Engineer: How does a nanobody grip a site that mixes aromatic and aliphatic side chains with charges, amides and exposed backbone? The target is a DUF2116 family Zn-ribbon domain-containing protein from Bacteroidota.

Target sequence: MEKKCCGFCHQSIVGRPDKKFCDDQCRSAFNNKTNSALNSKMRHINGVLKKNRNILERLYIEKNRARKHIYERKIQELGFIFNFYTHTEELEDGKICYYCYDYGYIPIKQGELAVIKVK

Starting nanobody: QVQLVETGGGLVQAGGSLRLSCAASGNISRIFSMGWFRQAPGKQRELVAAILNGGGAEYADSVKGRFTISRDNTKGSVYLQMNSLKPEDTAVYYCAAGGGFYLTSSFSYWGRGTQVTVSS

Predicted starting complex, target first:
Amino acid sequence: MEKKCCGFCHQSIVGRPDKKFCDDQCRSAFNNKTNSALNSKMRHINGVLKKNRNILERLYIEKNRARKHIYERKIQELGFIFNFYTHTEELEDGKICYYCYDYGYIPIKQGELAVIKVK
Amino acid sequence: QVQLVETGGGLVQAGGSLRLSCAASGNISRIFSMGWFRQAPGKQRELVAAILNGGGAEYADSVKGRFTISRDNTKGSVYLQMNSLKPEDTAVYYCAAGGGFYLTSSFSYWGRGTQVTVSS
């Protein structure tokens, strides 16, 4: 006879075949531990997105005075991570705009990108 | 840490076709671009094609209209369909991946390469 074990405290449990926890206290503790790990992942992702968005905002303000395009190396030196964005949009010319909330970037060519603001 | 493995190279007559495949494994969380570079004997390694997460692609002028890059986001794979091959396409083809987009310096990870030879 195989003993079933609680998913949190690992003590033997008796009950229906689908029972996973000793009681509501063990179920709550398991869920709280799982939710803590999820919240940590979400804070990390949101932190990267917010940093990316703030970098784009800074560059947007700066480019209005000097250059139309920004070099990839410059934005990466500020800590930008291209693979973290909230959504995309295909433009009429086939280029893709990547958004970090209310700012975006468009990869162009030769290590250049344009920075835009959602209106 | 990312590992890249190329397949699909070989010998083909001019006018023929080959399809290159590259599988990426490991920690791919910061990879934005994947692509193909090539190096012929005595020449510098050059970009052939690159594709970004989200679908944007760029091609070297010498291959536009003949080569097509595609990416399978579910498998972490990138492909190069090479049509209308010419002897000057003969080279070692390298799969590459990185966190930037189209410059050689934007690619941090490289495969071992696969030989493509186009006979006249």
């Amino acid at each position: 006879m195989e003993k079933k074990c609680c998913g949190f405290c690992h003590q033997s449990i008796v009950g229906r075949p689908d029972k996973k926890f000793c009681d509501d206290q063990c179920r709550s503790a398991f869920n709280n531990k799982t939710n803590s790990a999820l919240n940590s992942k979400m804070r990390h992702i949101n932190g990267v997105l917010k940093k990316n968005r703030n970098i784009l905002e800074r560059l947007y303000i700066e480019k209005n005075r000097a250059r139309k395009h920004i070099y990839e190396r410059k934005i990466q030196e500020l800590g930008f991570i291209f693979n973290f964005y909230t959504h995309t949009e295909e433009l009429e010319d086939g280029k893709i705009c990547y958004y970090c909330y209310d700012y975006g970037y468009i990869p162009i060519k030769q290590g250049e990108l344009a920075v835009i603001k959602v209106k | 840490q990312v590992q890249l493995v190329e397949t699909g190279g070989g010998l083909v007559q001019a006018g023929g076709s080959l399809r290159l495949s590259c599988a990426a494994s490991g920690n791919i969380s910061r990879i934005f671009s994947m692509g193909w570079f090539r190096q012929a004997p005595g020449k510098q390694r050059e970009l052939v094609a690159a594709i970004l997460n989200g679908g944007g692609a760029e091609y070297a002028d010498s291959v536009k209209g003949r080569f097509t890059i595609s990416r399978d986001n579910t498998k972490g794979s990138v492909y190069l369909q090479m049509n209308s091959l010419k002897p000057e396409d003969t080279a070692v083809y390298y799969c590459a991946a990185g966190g930037g987009f189209y410059l050689t310096s934007s690619f941090s990870y490289w495969g071992r390469g696969t030989q493509v030879t186009v006979s006249s």

Analyst: It has to cover the greasy surfaces while satisfying the polar groups it buries. All structures and binding effects here come from computation, not measurement. Numbering runs sequentially along each chain, without an antibody scheme.

Engineer: Take the starting design as the parent. What do the mutations F32M/F101T do?

Analyst: The modelled interaction gets much weaker. In the parent, CDR1's F32 packs against target F82, N83 and Y98, while CDR3's F101 spans target E72, F82, P107 and G111 through L113. Both rings go at once and no reliable pose emerges, so blame cannot be divided.

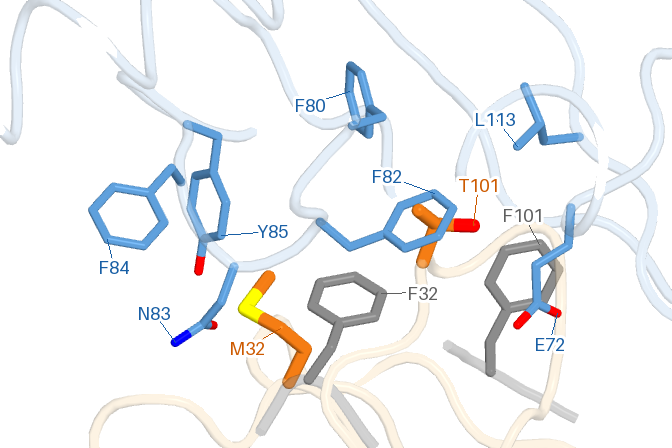
F32M/F101T overlaid on the parent's pose near target E72, F82 and N83, with old side chains gray, new ones orange and target residues blue. Only one of the repeated predictions is pictured each time, with dashes for its possible hydrogen bonds; the discussion ignores those that don't recur across predictions.

Engineer: And F32M/E58D?

Analyst: That is predicted to be very damaging, with no dependable pose. E58 in CDR2 has no steady target contact to lose, which suggests that flexible methionine replaces the ring at 32 poorly.

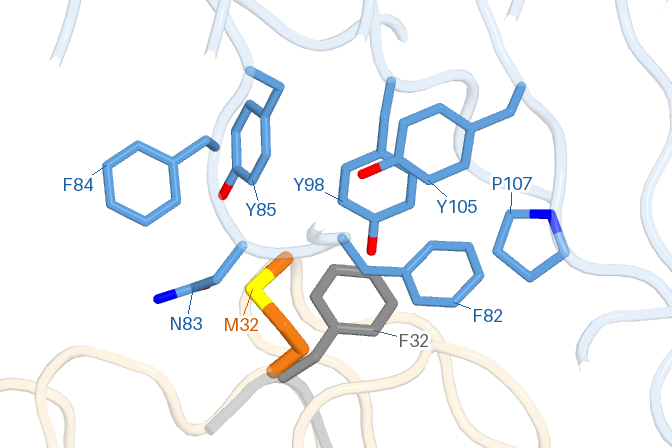
F32M overlaid near target F82, N83 and Y98.

Engineer: What about G56N/G99N?

Analyst: It is predicted to be tolerated, scoring about level, so the parent stays. Both glycines only graze the target. N56 in CDR2 now packs against target I96, and N99 in CDR3 hydrogen-bonds with target Q76 and the backbone of F80 and F82. Binder F101 loses some packing, perhaps offsetting those gains.

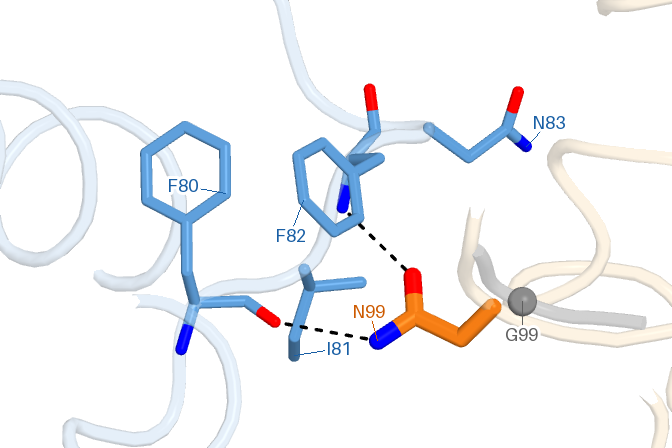
G99N beside target F80, F82 and N83.

Engineer: How does F32M/G99N fare?

Analyst: It is far inferior by the score and has no convincing pose. G99N is tolerated in the previous candidate, so suspicion again falls on removing F32 from the target's aromatic patch.

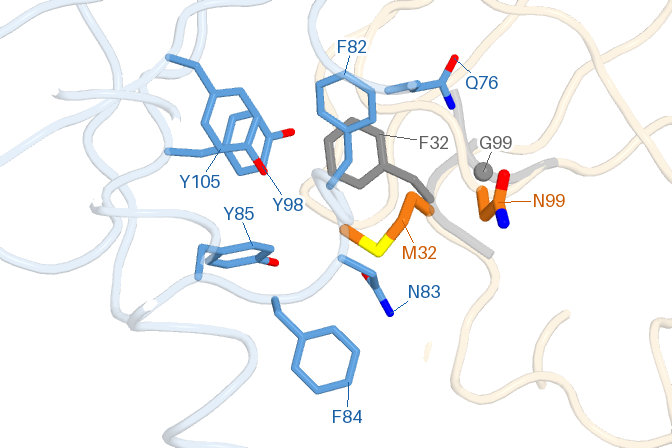
F32M/G99N overlaid near target Q76, F82 and Y98.

Engineer: And S29W/F32V?

Analyst: The modelled interaction weakens sharply, leaving the pose uncertain. S29 in CDR1 bonds to target N83 through its backbone, which tryptophan could in principle also do. Valine, however, probably cannot fill the space of F32's ring.

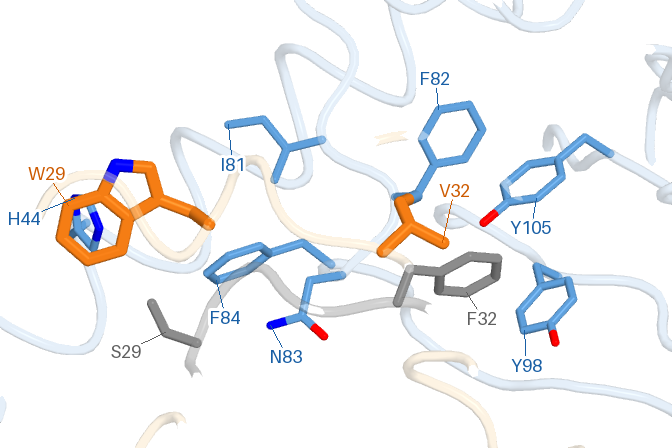
S29W/F32V near target I81, F82 and N83.

Engineer: What comes of S29Q/F101H?

Analyst: Heavy damage is predicted, and no clear pose. Histidine keeps a ring at 101 but is more polar, which may suit target F82, P107 and L113 poorly. Glutamine could also disturb the loop at target N83.

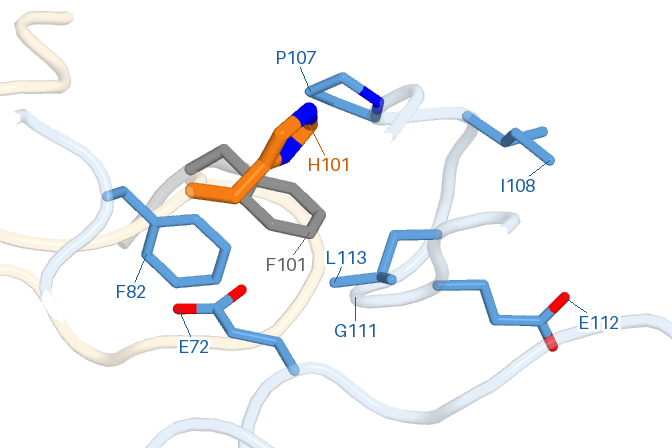
F101H overlaid near target E72, F82 and P107.

Engineer: How about G56D/E58D?

Analyst: This candidate is far inferior by the score, with no trustworthy pose. Neither parent residue makes much contact. Since asparagine is tolerated at 56, placing a charge beside hydrophobic target I96 is a plausible cost.

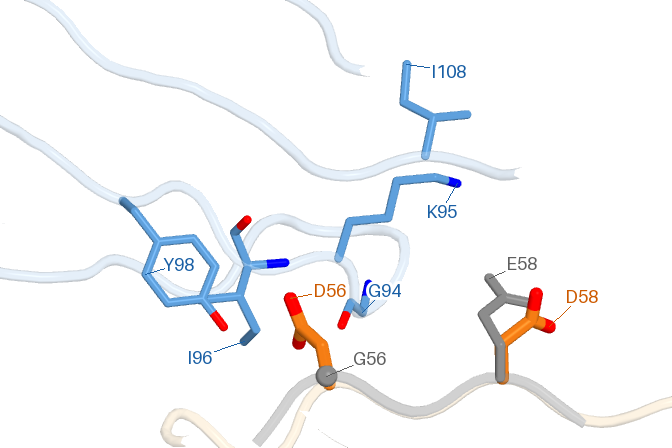
G56D/E58D overlaid near target K95, I96 and Y98.

Engineer: And F32W/N53M?

Analyst: The modelled interaction gets far weaker, and its geometry is unresolved. N53 in CDR2 hydrogen-bonds to target N83 and Y85, which methionine's side chain cannot reproduce. Tryptophan may also be too bulky for F32's place.

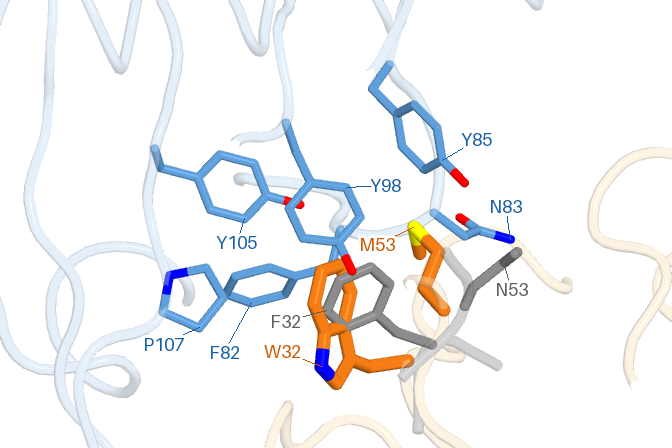
F32W/N53M near target N83, Y85 and Y98.

Engineer: What does E58Y/L103A do?

Analyst: It is inferior by the score, though less drastically, and the pose is doubtful. L103 in CDR3 rests against target Q110 and G111, and alanine probably cannot reach as far. The effect of tyrosine at 58 is unknown.

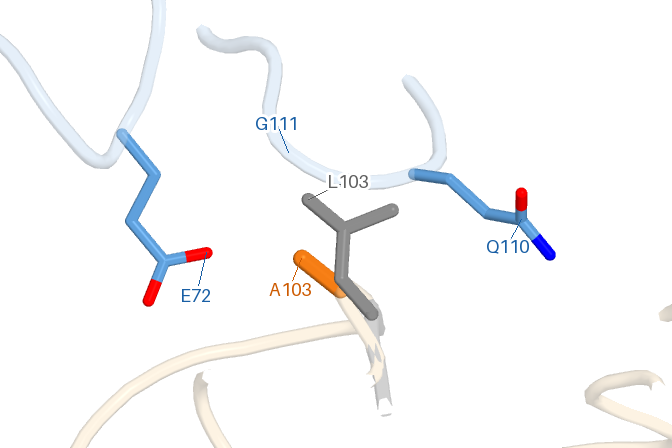
L103A near target E72, Q110 and G111.

Engineer: And S29H/L103A?

Analyst: The modelled interaction is weaker here too, again without a secure pose. Two similar setbacks share L103A, hinting that leucine's packing matters, although histidine might upset the backbone bond from 29 to target N83.

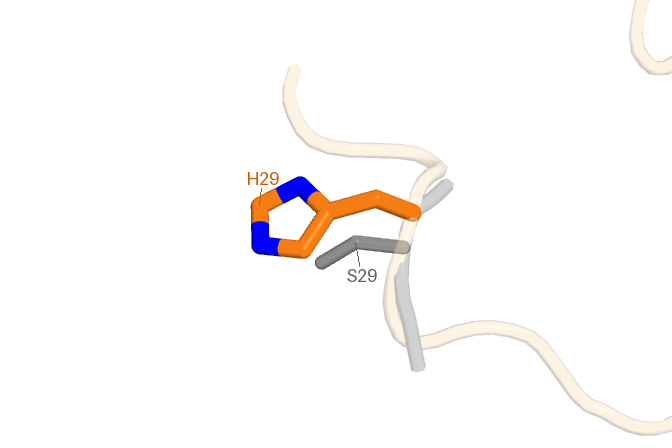
S29H, with no target residue close enough to draw.

Engineer: What happens with N53Y/S106E?

Analyst: The pair is predicted to be severely damaging, and no pose stands out. S106 in CDR3 hydrogen-bonds to target E72, so glutamate would put like charges together. Tyrosine may also crowd the space where N53 meets target N83 and Y85.

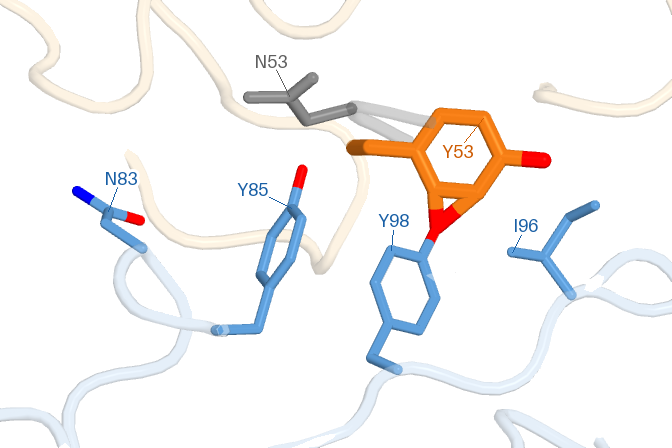
N53Y near target N83, Y85 and Y98.

Engineer: How does L52S/L103W compare?

Analyst: By the score it is greatly inferior, with an unsettled pose. Serine likely gives up the hydrophobic contact between CDR2's L52 and target P107, while tryptophan may not fit where L103 meets target Q110 and G111.

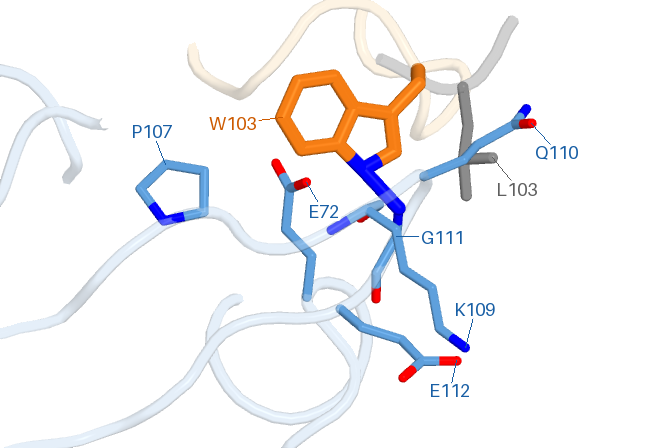
L103W near target E72, Q110 and G111.

Engineer: And R30S/F101T?

Analyst: The modelled interaction gets stronger, and this becomes the parent. T101 keeps the backbone bond to target E72 and adds one through its hydroxyl. It still packs against target F82 and P107 but releases G111 through L113. Binder F32 gains target Y85, and binder Y102 gains P107. Position 30 in CDR1 only brushes the target before and after. Neither mutation is isolated, but the ring at 101 looks dispensable, pointing back to F32M in the first candidate.

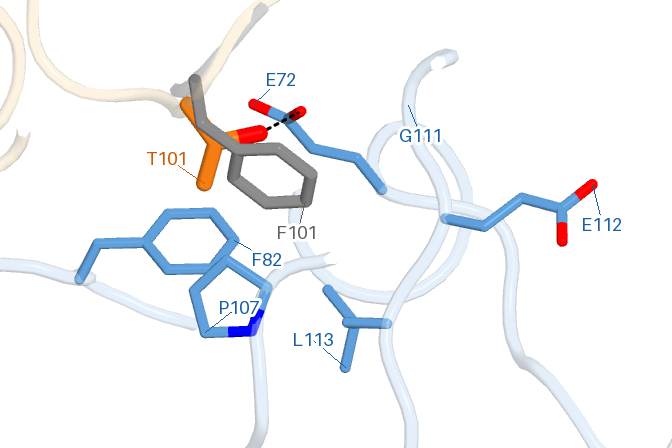
F101T among target E72, F82, P107 and L113.

Engineer: From that parent, what does N53A/G100P do?

Analyst: It is predicted to be highly damaging, with no credible pose. Alanine cannot keep N53's hydrogen bond to target Y85. G100 lies close to target E72, Q76 and F82, where proline might force CDR3 out of shape.

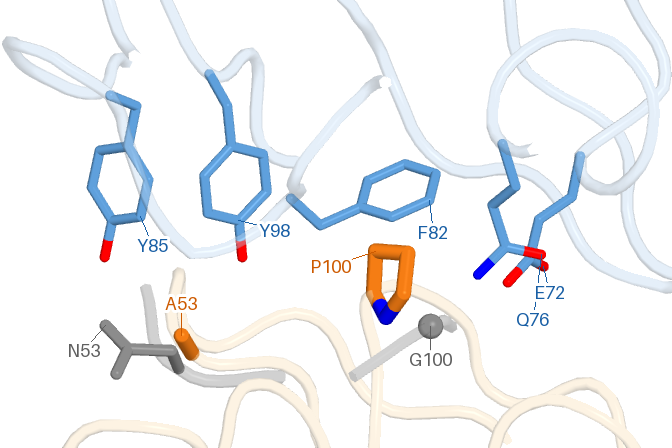
N53A/G100P overlaid near target E72, F82 and Y85.

Engineer: And G56D/G99F?

Analyst: The modelled interaction becomes much weaker, and the placement is unreliable. The glycines sit lightly against target I96 and F82, respectively. Both positions tolerate asparagine, so charge at 56 or a bulky ring at 99 may be the problem.

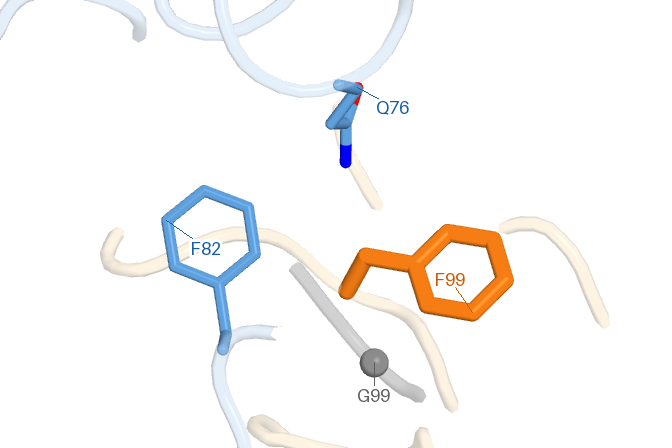
G99F near target Q76 and F82.

Engineer: What about E58Q/Y102V?

Analyst: It is inferior by a wide margin in the score, and lacks a firm pose. In this parent, E58 touches target K109, and CDR3's Y102 lies against target P107 and I108. Losing the tyrosine's broad face could be costly, as could removing a charge near lysine.

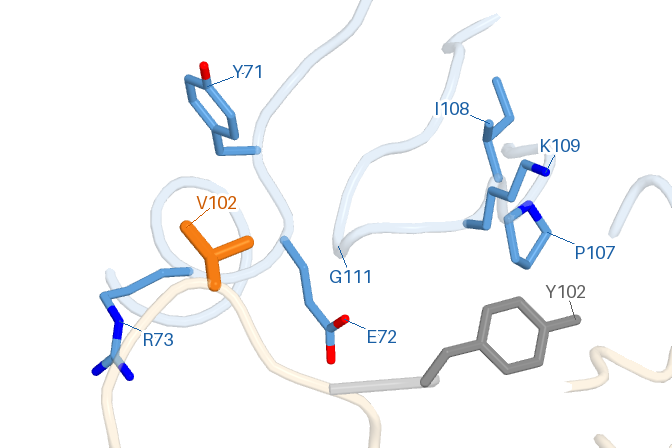
Y102V overlaid near target P107, I108 and K109.

Engineer: How does G54A/G56N fare?

Analyst: It is predicted to be advantageous and becomes the parent. A54 in CDR2 keeps glycine's backbone bond to target Y98 and adds packing against T88 and Y98. N56 goes from grazing target I96 to packing against I96 and Y98, and hydrogen-bonds to I96's backbone and Y98's side chain. Binder G55 loses its bond to Y98, but the pair appears to fit this strand surface more closely.

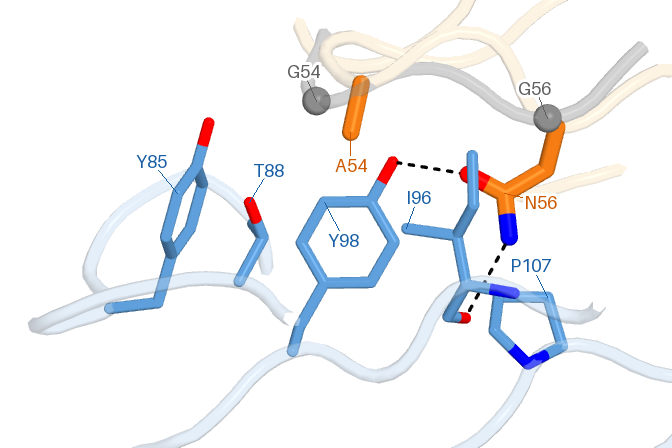
G54A/G56N beside target T88, I96 and Y98.

Engineer: And E58D/G99N on top of that?

Analyst: This candidate is superior by the score, so both mutations carry forward. Where glycine hardly reaches target F82, N99 packs against it and hydrogen-bonds to its backbone and to target N83. The shorter D58 loosens contact with target K109. N99 seems the likelier contributor, though it is not tested alone.

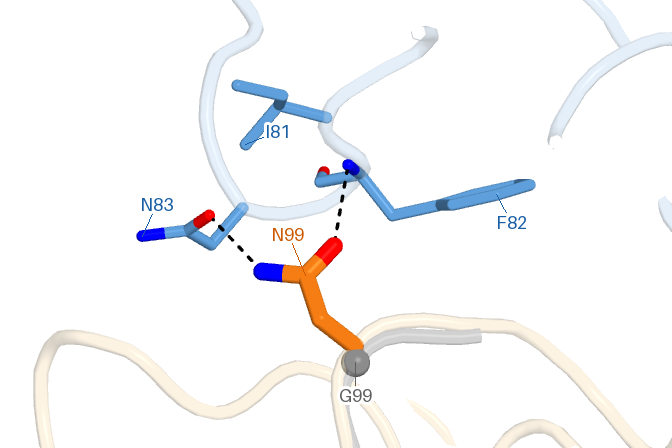
G99N beside target I81, F82 and N83.

Engineer: What does L103P/T104Y do?

Analyst: The modelled interaction gets far weaker, so the parent stays. L103 packs against target E72 and G111 and bonds to E72 through its backbone. Proline, which has no backbone NH, keeps none of these contacts, and position 104 makes no steady contact either way. Binder N99 also loses target F82 and N83, suggesting a wider shift in CDR3.

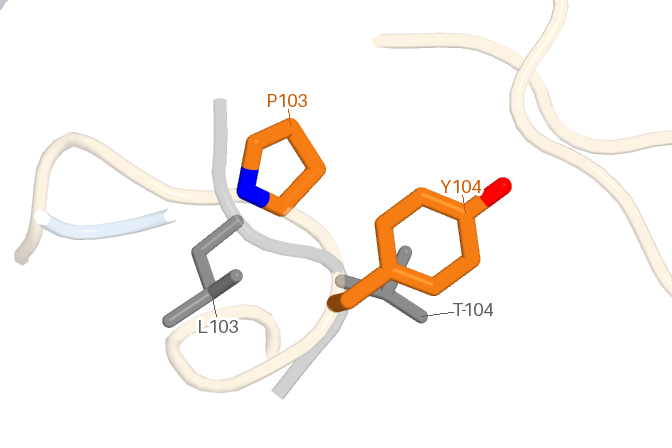
L103P/T104Y with the parent overlaid on the new pose and no target residue close enough to draw.

Engineer: Which design is best overall?

Analyst: The one carrying R30S/G54A/G56N/E58D/G99N/F101T. It is far superior to the start by the score, and its predicted interface is confident.

Final sequence: QVQLVETGGGLVQAGGSLRLSCAASGNISSIFSMGWFRQAPGKQRELVAAILNAGNADYADSVKGRFTISRDNTKGSVYLQMNSLKPEDTAVYYCAAGNGTYLTSSFSYWGRGTQVTVSS

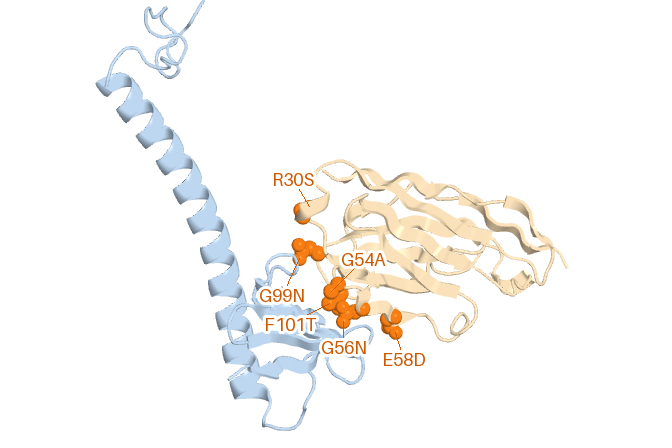
The final complex, with the target pale blue, the binder pale orange and side chains that differ from the start as orange spheres.

Engineer: So what does this target want from a binder?

Analyst: The predictions favor phenylalanine at binder 32 against target F82, Y85 and Y98, with leucine at 52 and tyrosine at 102 covering target P107. They favor compact residues nearby: alanine at 54, and asparagines at 53, 56 and 99 bonding to target Y85, the I96 and Y98 surface, and the F82 and N83 loop, respectively. Target E72 is best met by hydrogen-bond donors, namely the hydroxyls of binder T101 and S106 and the backbone of 101 through 103, with leucine kept at 103.

Because every candidate pairs mutations, the warnings are inferences. The predictions argue against replacing binder F32 or N53, putting acids at 56 or 106, adding a bulky ring at 99, or introducing proline at 100 or 103.